# Reading the interface between a minibinder and a tail assembly chaperone

The target is a tail assembly chaperone: MKITVTLSNSEPIEVETTNPDRVRWDMTAAKHNWPKFTDAPFLGLTFLAWAALRRTGGYDGTWEQFSETDCLDIEADDPEAGEVEPDPTQSGLRLD

The starting minibinder is: SMEEVLRYLREIAEELERRGSLSREEVRRYYRRALALAGDSARLRSIVKVFFYMRFPDVYRSLQ

Predicted structure:
């Protein structure tokens, strides 16, 4: 999944989240007894962004610096699934 | 709203826990409904996308 991260002192960065980032989230959240994603969605969202940027070298700061200060915004890109998926409504429901 | 979206995602997570797995078609239906609840909010849509990516990673790419 590709995400766009807006940082306080740089251009927005695109990064692809991968399975290692999800595993790191699971292990970290369990270790620290963090809330479930559905109870604290910004925590999980922000952590995935940080983990992916740290893994790829796009950010070298700590989790605390990232989550408290440097990360201004995060947007998850749609996979092209909805754009590439055949739209049954468009294809199957034409009455013309 | 945030509350409606999170409630719906929690229901999906509970359903998954009860059943152990969901079919590809069920996941697709839940995804589309969750996005409909999120509306045009980029923030809410991002939360929905991340939820499905984390819970159904093998299916998420097929939600194309």
């Amino acid at each position: 999944m590709k995400i766009t991260v807006t940082l306080s002192n740089s251009e927005p960065i695109e990064v692809e989240t991968t399975n290692p980032d999800r595993v790191r989230w699971d292990m970290t959240a369990a270790k620290h007894n963090w809330p479930k994603f559905t109870d604290a969605p910004f925590l999980g969202l922000t952590f995935l962004a940080w983990a992916a940027l740290r893994r790829t070298g796009g950010y070298d700061g700590t989790w605390e610096q990232f989550s408290e200060t440097d990360c201004l915004d995060i947007e998850a890109d749609d996979p092209e699934a909805g754009e590439v998926e055949p739209d049954p409504t468009q294809s199957g429901l034409r009455l013309d | 709203s945030m509350e409606e979206v999170l409630r719906y995602l929690r229901e999906i997570a509970e359903e998954l826990e009860r059943r152990g797995s969901l079919s590809r078609e069920e996941v697709r239906r839940y995804y589309r409904r969750a996005l409909a609840l999120a509306g045009d909010s980029a923030r809410l849509r991002s939360i929905v996308k991340v939820f499905f990516y984390m819970r159904f990673p093998d299916v998420y790419r097929s939600l194309q």

Nothing here is measured in a laboratory: every structure and every effect on binding is a computed prediction.

## Helix 3 beside the target's strand

The predicted binding call for Ser46Val against the target is a loss. In the starting design, Ser46 on binder helix 3 rests against target Ala76 and hydrogen bonds to its backbone. With valine, the complex cannot be modelled reliably, so there are no new contacts to read. Valine lacks serine's hydroxyl, and a missing hydrogen bond is a plausible cause. The starting design remains the baseline, meaning the best design so far, from which the next mutant is made.

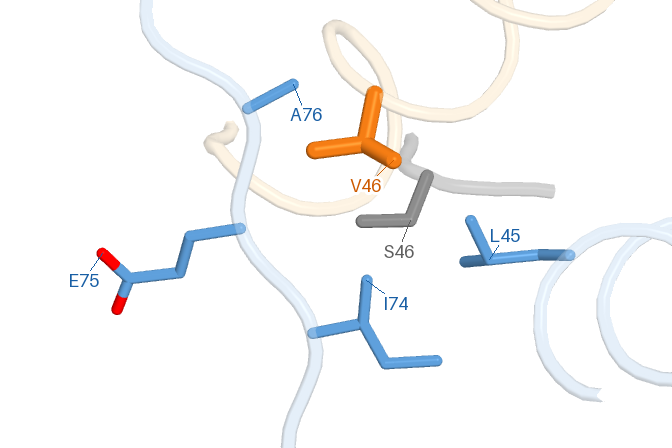
Ser46Val, with the old side chain in gray, the new one in orange, and target Leu45, Ile74, Glu75 and Ala76 in blue. Each close-up shows one of several predicted models, with close polar atoms joined by dashes; a bond that most other predictions lack is treated as absent in the text.

## Helix 1 near target Thr38

Next, the Ala13Glu mutant versus the baseline: the mutant is predicted to bind tighter. Ala13 on binder helix 1 has no consistent partner, whereas the longer glutamate reaches target Thr38, lies against it and forms a hydrogen bond. Binder Gln64 also picks up a contact with target Glu80. The gain probably comes from placing a hydrogen bond acceptor where alanine falls short of the target. Glu13 joins the baseline.

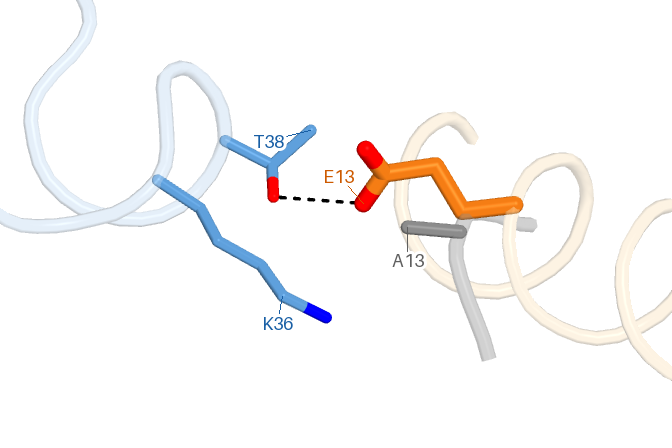
Ala13Glu, shown with target Lys36 and Thr38.

## The nonpolar face of helix 3

For the binder carrying Tyr53Trp, the modelled association with the target is strongly favored over the baseline. Binder Tyr53 sits among target Met1, Thr17 and Arg22, hydrogen bonding to the side chain and backbone of Thr17. Tryptophan gives up those bonds but keeps the neighbors, extends to target Thr18 and Leu48, and uses its own backbone to hydrogen bond to Arg22. The larger ring appears to fill this site better, outweighing the lost hydroxyl.

Other contacts adjust too. Binder Ala42 meets target Glu75 and binder Tyr60 hydrogen bonds to target Asp78, while binder Ile47 and Met54 part from target Phe42 and Trp25, respectively. Trp53 is carried forward.

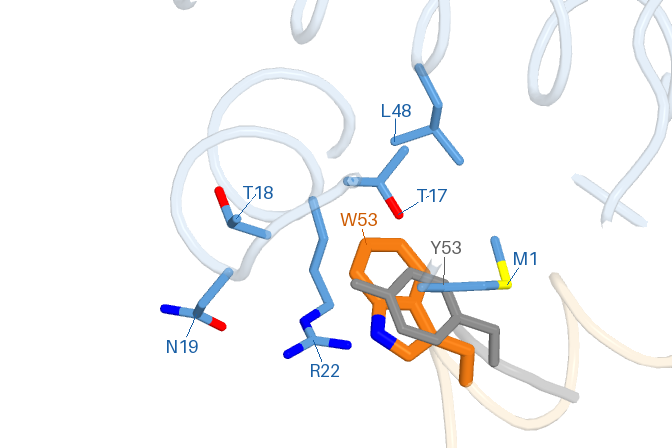
Tyr53Trp among target Met1, Thr17, Thr18, Asn19, Arg22 and Leu48.

Relative to the baseline, Ile47Trp is predicted to disfavor complex formation. Binder Ile47 lies against target Phe37 and Pro41, and tryptophan keeps both while adding target Phe42. On helix 1, however, binder Met2 loses that same Phe42, and binder Leu6 and Glu13 no longer nestle against target Thr38. The bulky ring may win its own contact by crowding the neighboring helix. Ile47 stays.

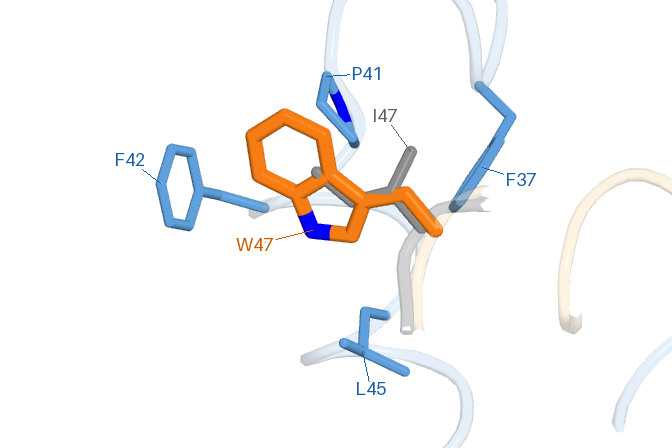
Ile47Trp beside target Phe37, Pro41, Phe42 and Leu45.

In the Phe51Glu mutant, the computed interaction with the target is roughly preserved. Binder Phe51 touches target Phe37 and Thr38. Glutamate keeps only Phe37, while binder Leu9 comes into contact with Thr38 and perhaps compensates. An aromatic ring seems dispensable here, but the exchange brings no clear benefit and is not kept.

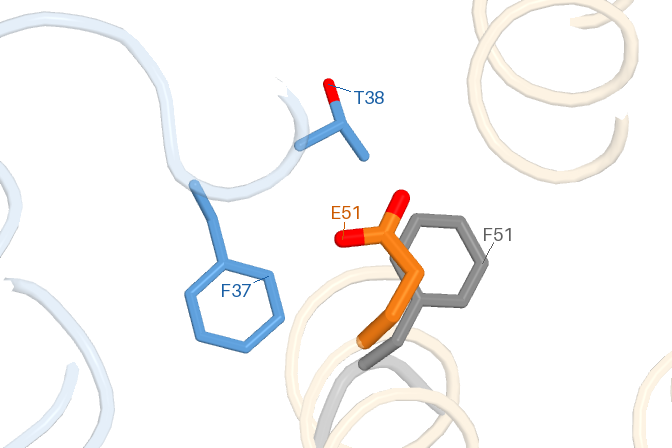
Phe51Glu, shown with target Phe37 and Thr38.

## Helices 1 and 2 and the target's tail

With Ile12Ala/Glu13Leu, the binder is expected to bind the target less avidly. In the current baseline, binder Glu13 has a salt bridge to target Lys36 as well as its hydrogen bond to target Thr38. Leucine can make neither and only grazes Thr38. Binder Ile12 brushes Leu95 in the target's C-terminal tail, a contact that alanine lacks.

Binder Tyr8, Tyr30 and Arg33 also lose packing against that tail, although binder Ile47 regains target Phe42. Removing the polar contacts of Glu13 is a reasonable explanation, but the two mutations cannot be judged separately. Neither is kept.

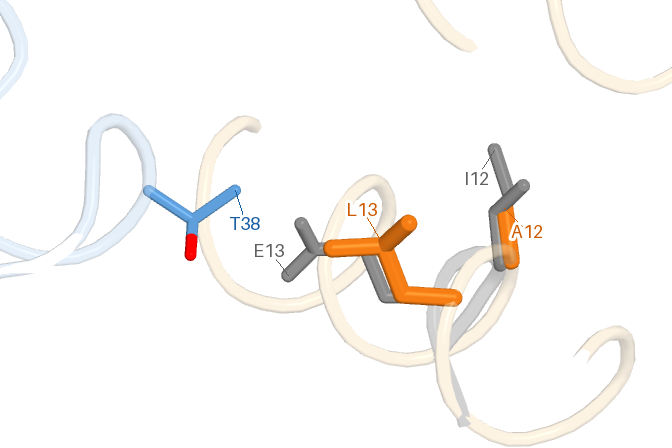
Ile12Ala/Glu13Leu near target Thr38, with the old binder superimposed on the new pose.

The computed binding call for Tyr31Phe is a loss. Tyr31 on binder helix 2 makes only glancing contact with target Ala81, and phenylalanine, the same ring without a hydroxyl, has no lasting partner. So small a difference in contacts does not explain the result. Tyr31 is retained.

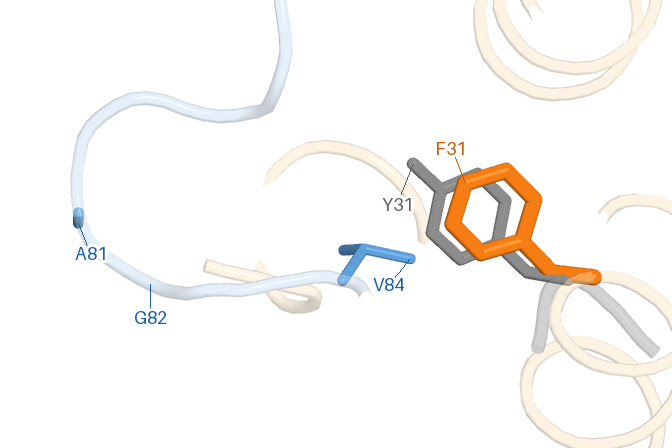
Tyr31Phe, shown with target Ala81, Gly82 and Val84.

Now the Leu37Ile/Arg45Leu mutant versus the baseline: the mutant is predicted to bind more weakly. Position 37 on binder helix 2 has no stable target contact with either side chain. Arg45 on binder helix 3 forms a salt bridge with target Glu83, which uncharged leucine cannot replace. Binder Arg33, Lys49 and Val50 also lose their packing with target Leu93, Ala76 and Met1, respectively. Losing a positive charge beside an acidic stretch is the likelier cause, though this pair does not isolate it. The baseline stands.

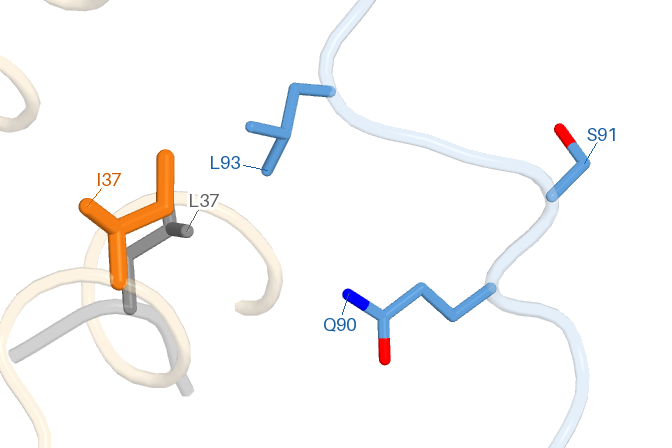
The Leu37Ile mutation, shown with target Gln90, Ser91 and Leu93.

## Helix 1 at target Thr38 and Asp39

For the binder carrying Arg10Ile, the predicted association is disfavored relative to the baseline. Binder Arg10 lies along target Thr38, donates a hydrogen bond to its backbone and forms a salt bridge with target Asp39. Isoleucine preserves only the packing, which suggests that arginine's charged tip matters. Binder Leu6 also leaves Thr38, and binder Arg33 loses contact with target Leu93 and Arg94. Arg10 stays.

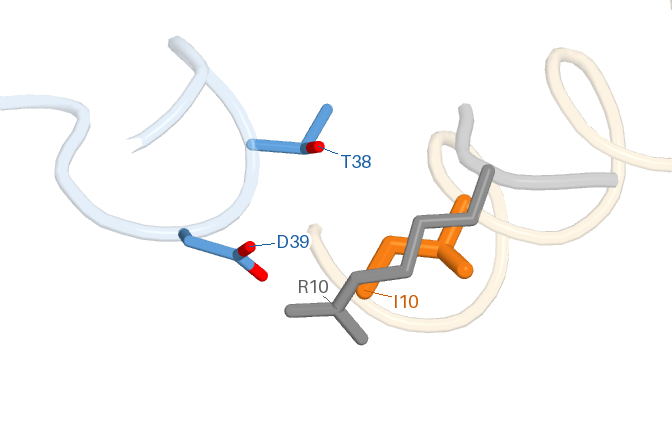
Arg10Ile beside target Thr38 and Asp39.

Relative to the baseline, Arg10Pro is computed to disfavor complex formation strongly. Like isoleucine, proline touches target Thr38 but makes neither polar interaction. The binder also shifts on the target: its Leu6 loses Thr38, and its Tyr8 and Tyr30 lose target Leu95. New contacts, from binder Ile47 to target Phe42 and binder Lys49 to target Asp78, do not make up the difference. Proline has no backbone NH to sustain a helix, so distortion of helix 1 may explain the heavier penalty. The mutation is dropped.

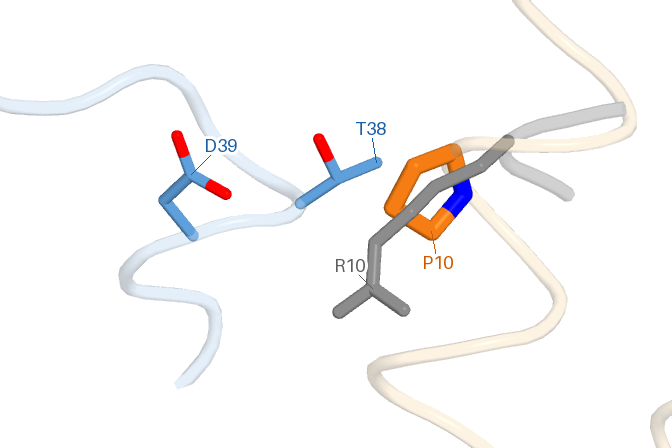
Arg10Pro beside target Thr38 and Asp39.

## Along the target's C-terminal loop

In the Arg32Asn mutant, the modelled interaction is weakened. Arg32 on binder helix 2 leans on target Pro86, whereas the shorter asparagine finds no regular partner. The binder settles differently, with its Tyr8, Tyr30 and Arg33 losing packing against the target's tail and its Lys49 gaining a salt bridge to target Asp78. Arginine's reach may matter, as may asparagine's poorer fit to a helix. Arg32 remains.

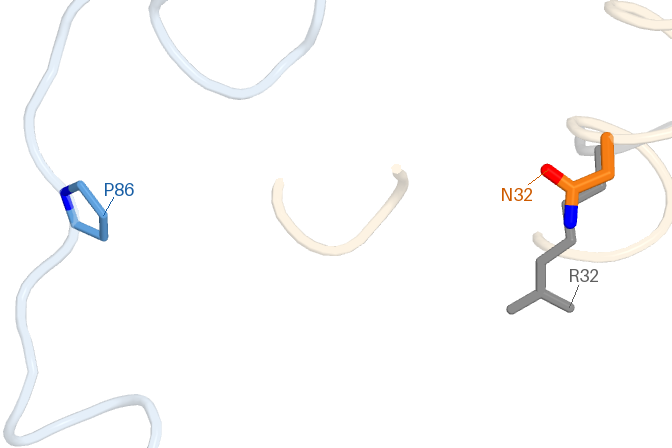
Arg32Asn, shown with target Pro86.

With Gln64Tyr, the binder is predicted to hold the target less avidly. This last binder residue trades a contact with target Glu80 for one with target Gly82. Binder Lys49 gains packing against target Asp78, but binder Tyr60 loses its hydrogen bond there, and binder Leu6 and Arg33 come away from target Thr38 and Leu93. The cost may lie in these scattered changes. Gln64 is retained.

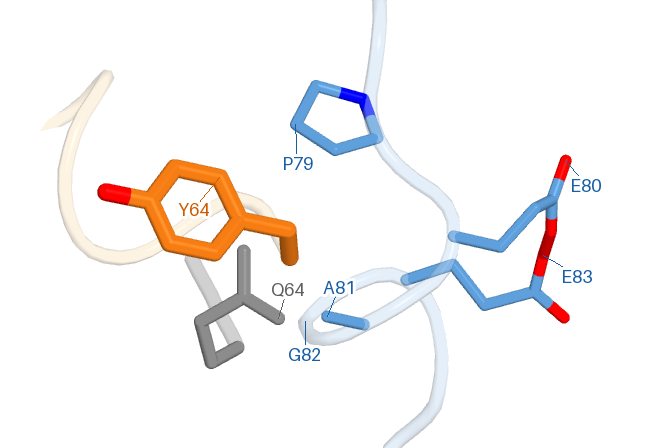
Gln64Tyr alongside target Pro79, Glu80, Ala81, Gly82 and Glu83.

## Helices 3 and 4 around target Met1

The predicted binding call for Val50Ala/Tyr60Trp is a gain. On binder helix 3, Val50 touches target Met1, Phe37 and Leu45, and alanine keeps Met1 and Phe37. On binder helix 4, tryptophan keeps the contact of Tyr60 with Met1 but gives up those with target Asp78.

Asp78 now forms a salt bridge with binder Arg45 and lies against binder Lys49. Binder Ile47 regains target Phe42, while binder Glu13 and Arg33 lose packing with target Thr38 and Leu93. Pairing a smaller side chain with a larger one may let the helices seat better, but neither mutation can be credited alone. Both enter the baseline.

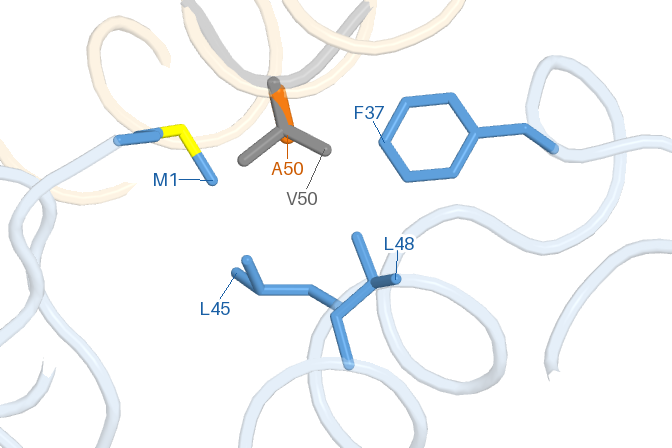
The Val50Ala mutation among target Met1, Phe37, Leu45 and Leu48.

## Helix 3 from target Ala76 to Arg22

Next, the Asp40Gly/Ser46Thr mutant versus the baseline: they are predicted to bind about equally. Asp40, in a binder loop, only skims target Gly82, and glycine makes no persistent contact. Binder Thr46 keeps the hydrogen bond to the backbone of target Ala76 and adds packing with target Leu45, Glu75 and Ala76. Threonine resembles valine in shape but has a hydroxyl, which supports the earlier reading of Ser46Val, although the baseline has since changed. Neither mutation is adopted.

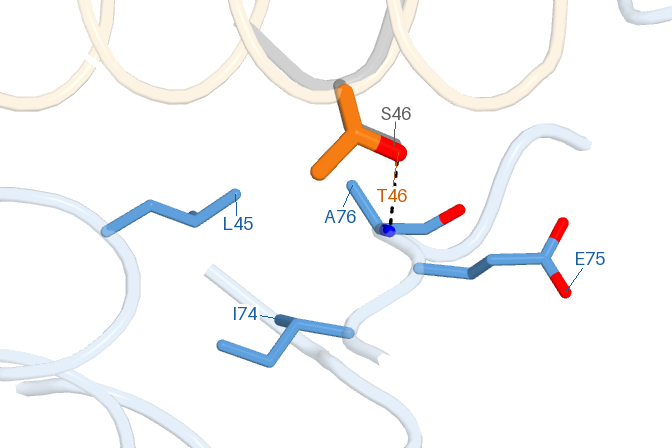
The Ser46Thr mutation beside target Leu45, Ile74, Glu75 and Ala76.

For the binder carrying Leu37Ile/Ser46Thr, the computed association is about on par with the baseline. Binder Thr46 makes the same contacts as in the previous mutant, and binder position 37 still has no regular partner. The binder's placement changes, and its Glu13 again rests against target Thr38. Tolerance of Leu37Ile here points toward Arg45Leu as the source of the earlier loss, with the caution that the backgrounds differ. The baseline is unchanged.

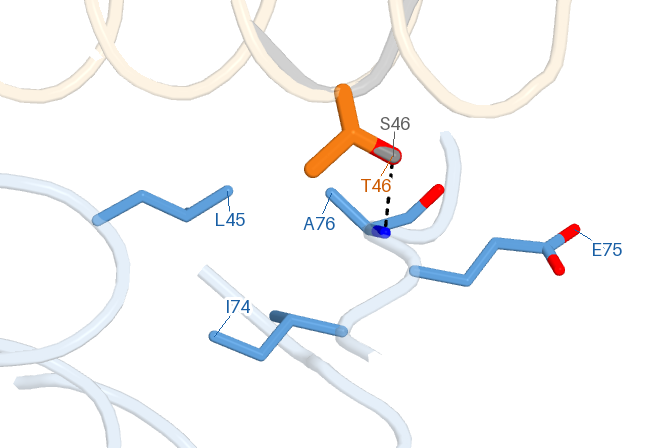
Ser46Thr with target Leu45, Ile74, Glu75 and Ala76, the old binder overlaid on the new pose.

Relative to the baseline, Ser46Gln/Trp53Tyr is predicted to disfavor complex formation by a wide margin. Binder Gln46 touches target Glu75 and Ala76, but the hydrogen bond moves from the backbone of Ala76 to that of target Ile74. Binder Tyr53 hydrogen bonds to target Thr17 and Arg22 yet no longer reaches target Thr18 or Leu48. Binder Ala42 and Lys49 also lose packing against the strand. Given the large effect of Tyr53Trp alone, its reversal probably accounts for much of the loss, while glutamine's share is unknown. Both mutations are discarded.

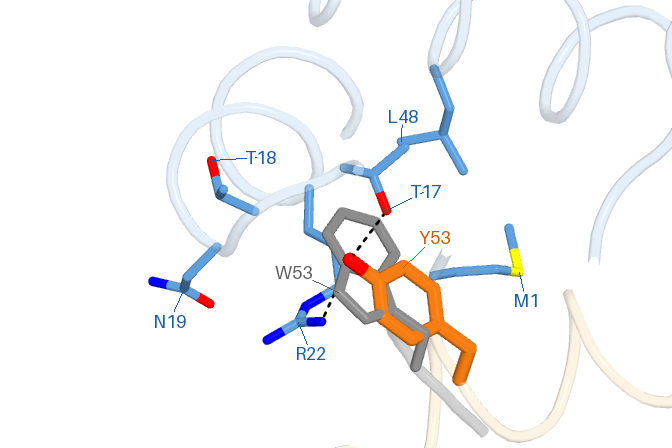
The Trp53Tyr mutation among target Met1, Thr17, Thr18, Asn19, Arg22 and Leu48.

## The interface as a whole

The best design carries Ala13Glu/Val50Ala/Tyr53Trp/Tyr60Trp. Its interface is modelled with confidence, and its predicted binding is far better than that of the starting design.

Its sequence is: SMEEVLRYLREIEEELERRGSLSREEVRRYYRRALALAGDSARLRSIVKAFFWMRFPDVWRSLQ

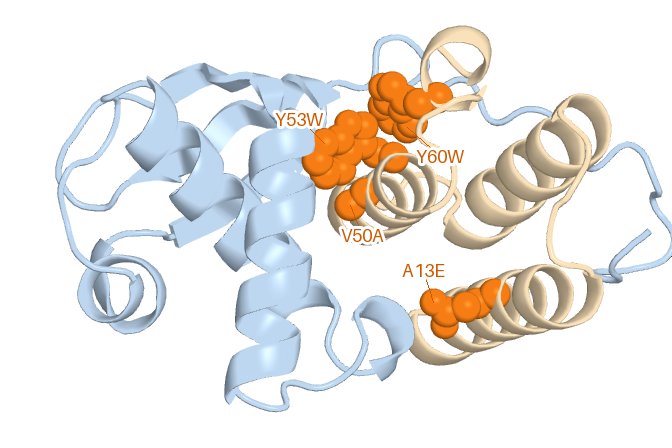
The final complex, with the target in pale blue, the binder in pale orange and the side chains that differ from the start as orange spheres.

The predictions favor a largely nonpolar center on binder helix 3. Tryptophan at position 53 gives the clearest gain, spanning target Met1, Thr17, Thr18, Arg22 and Leu48. Binder Ile47, Ala50 and Met54 gather around target Phe37, and a small Ala50 is favored in combination with a large Trp60 beside target Met1. Binder position 51 is more permissive, accepting phenylalanine or glutamate.

Around this center, the predictions favor matched polar groups. On helix 1, these are Arg10 facing target Thr38 and Asp39, and Glu13 hydrogen bonding to Thr38. On helix 3, they appear to be a small hydroxyl side chain at position 46 for the backbone of target Ala76, and positive Arg45 and Lys49 beside target Asp78. Contacts with the far end of the target's tail come and go, and they do not feature in the final interface.

The changes to avoid, by these predictions, are proline or isoleucine at binder position 10, valine at 46, tryptophan at 47, a return to tyrosine at 53 and, less certainly, leucine at 13 or 45. Even the peripheral binder residues Tyr31, Arg32 and Gln64 are preferred over the replacements tried, so sparse contact does not mean that a position is free to change.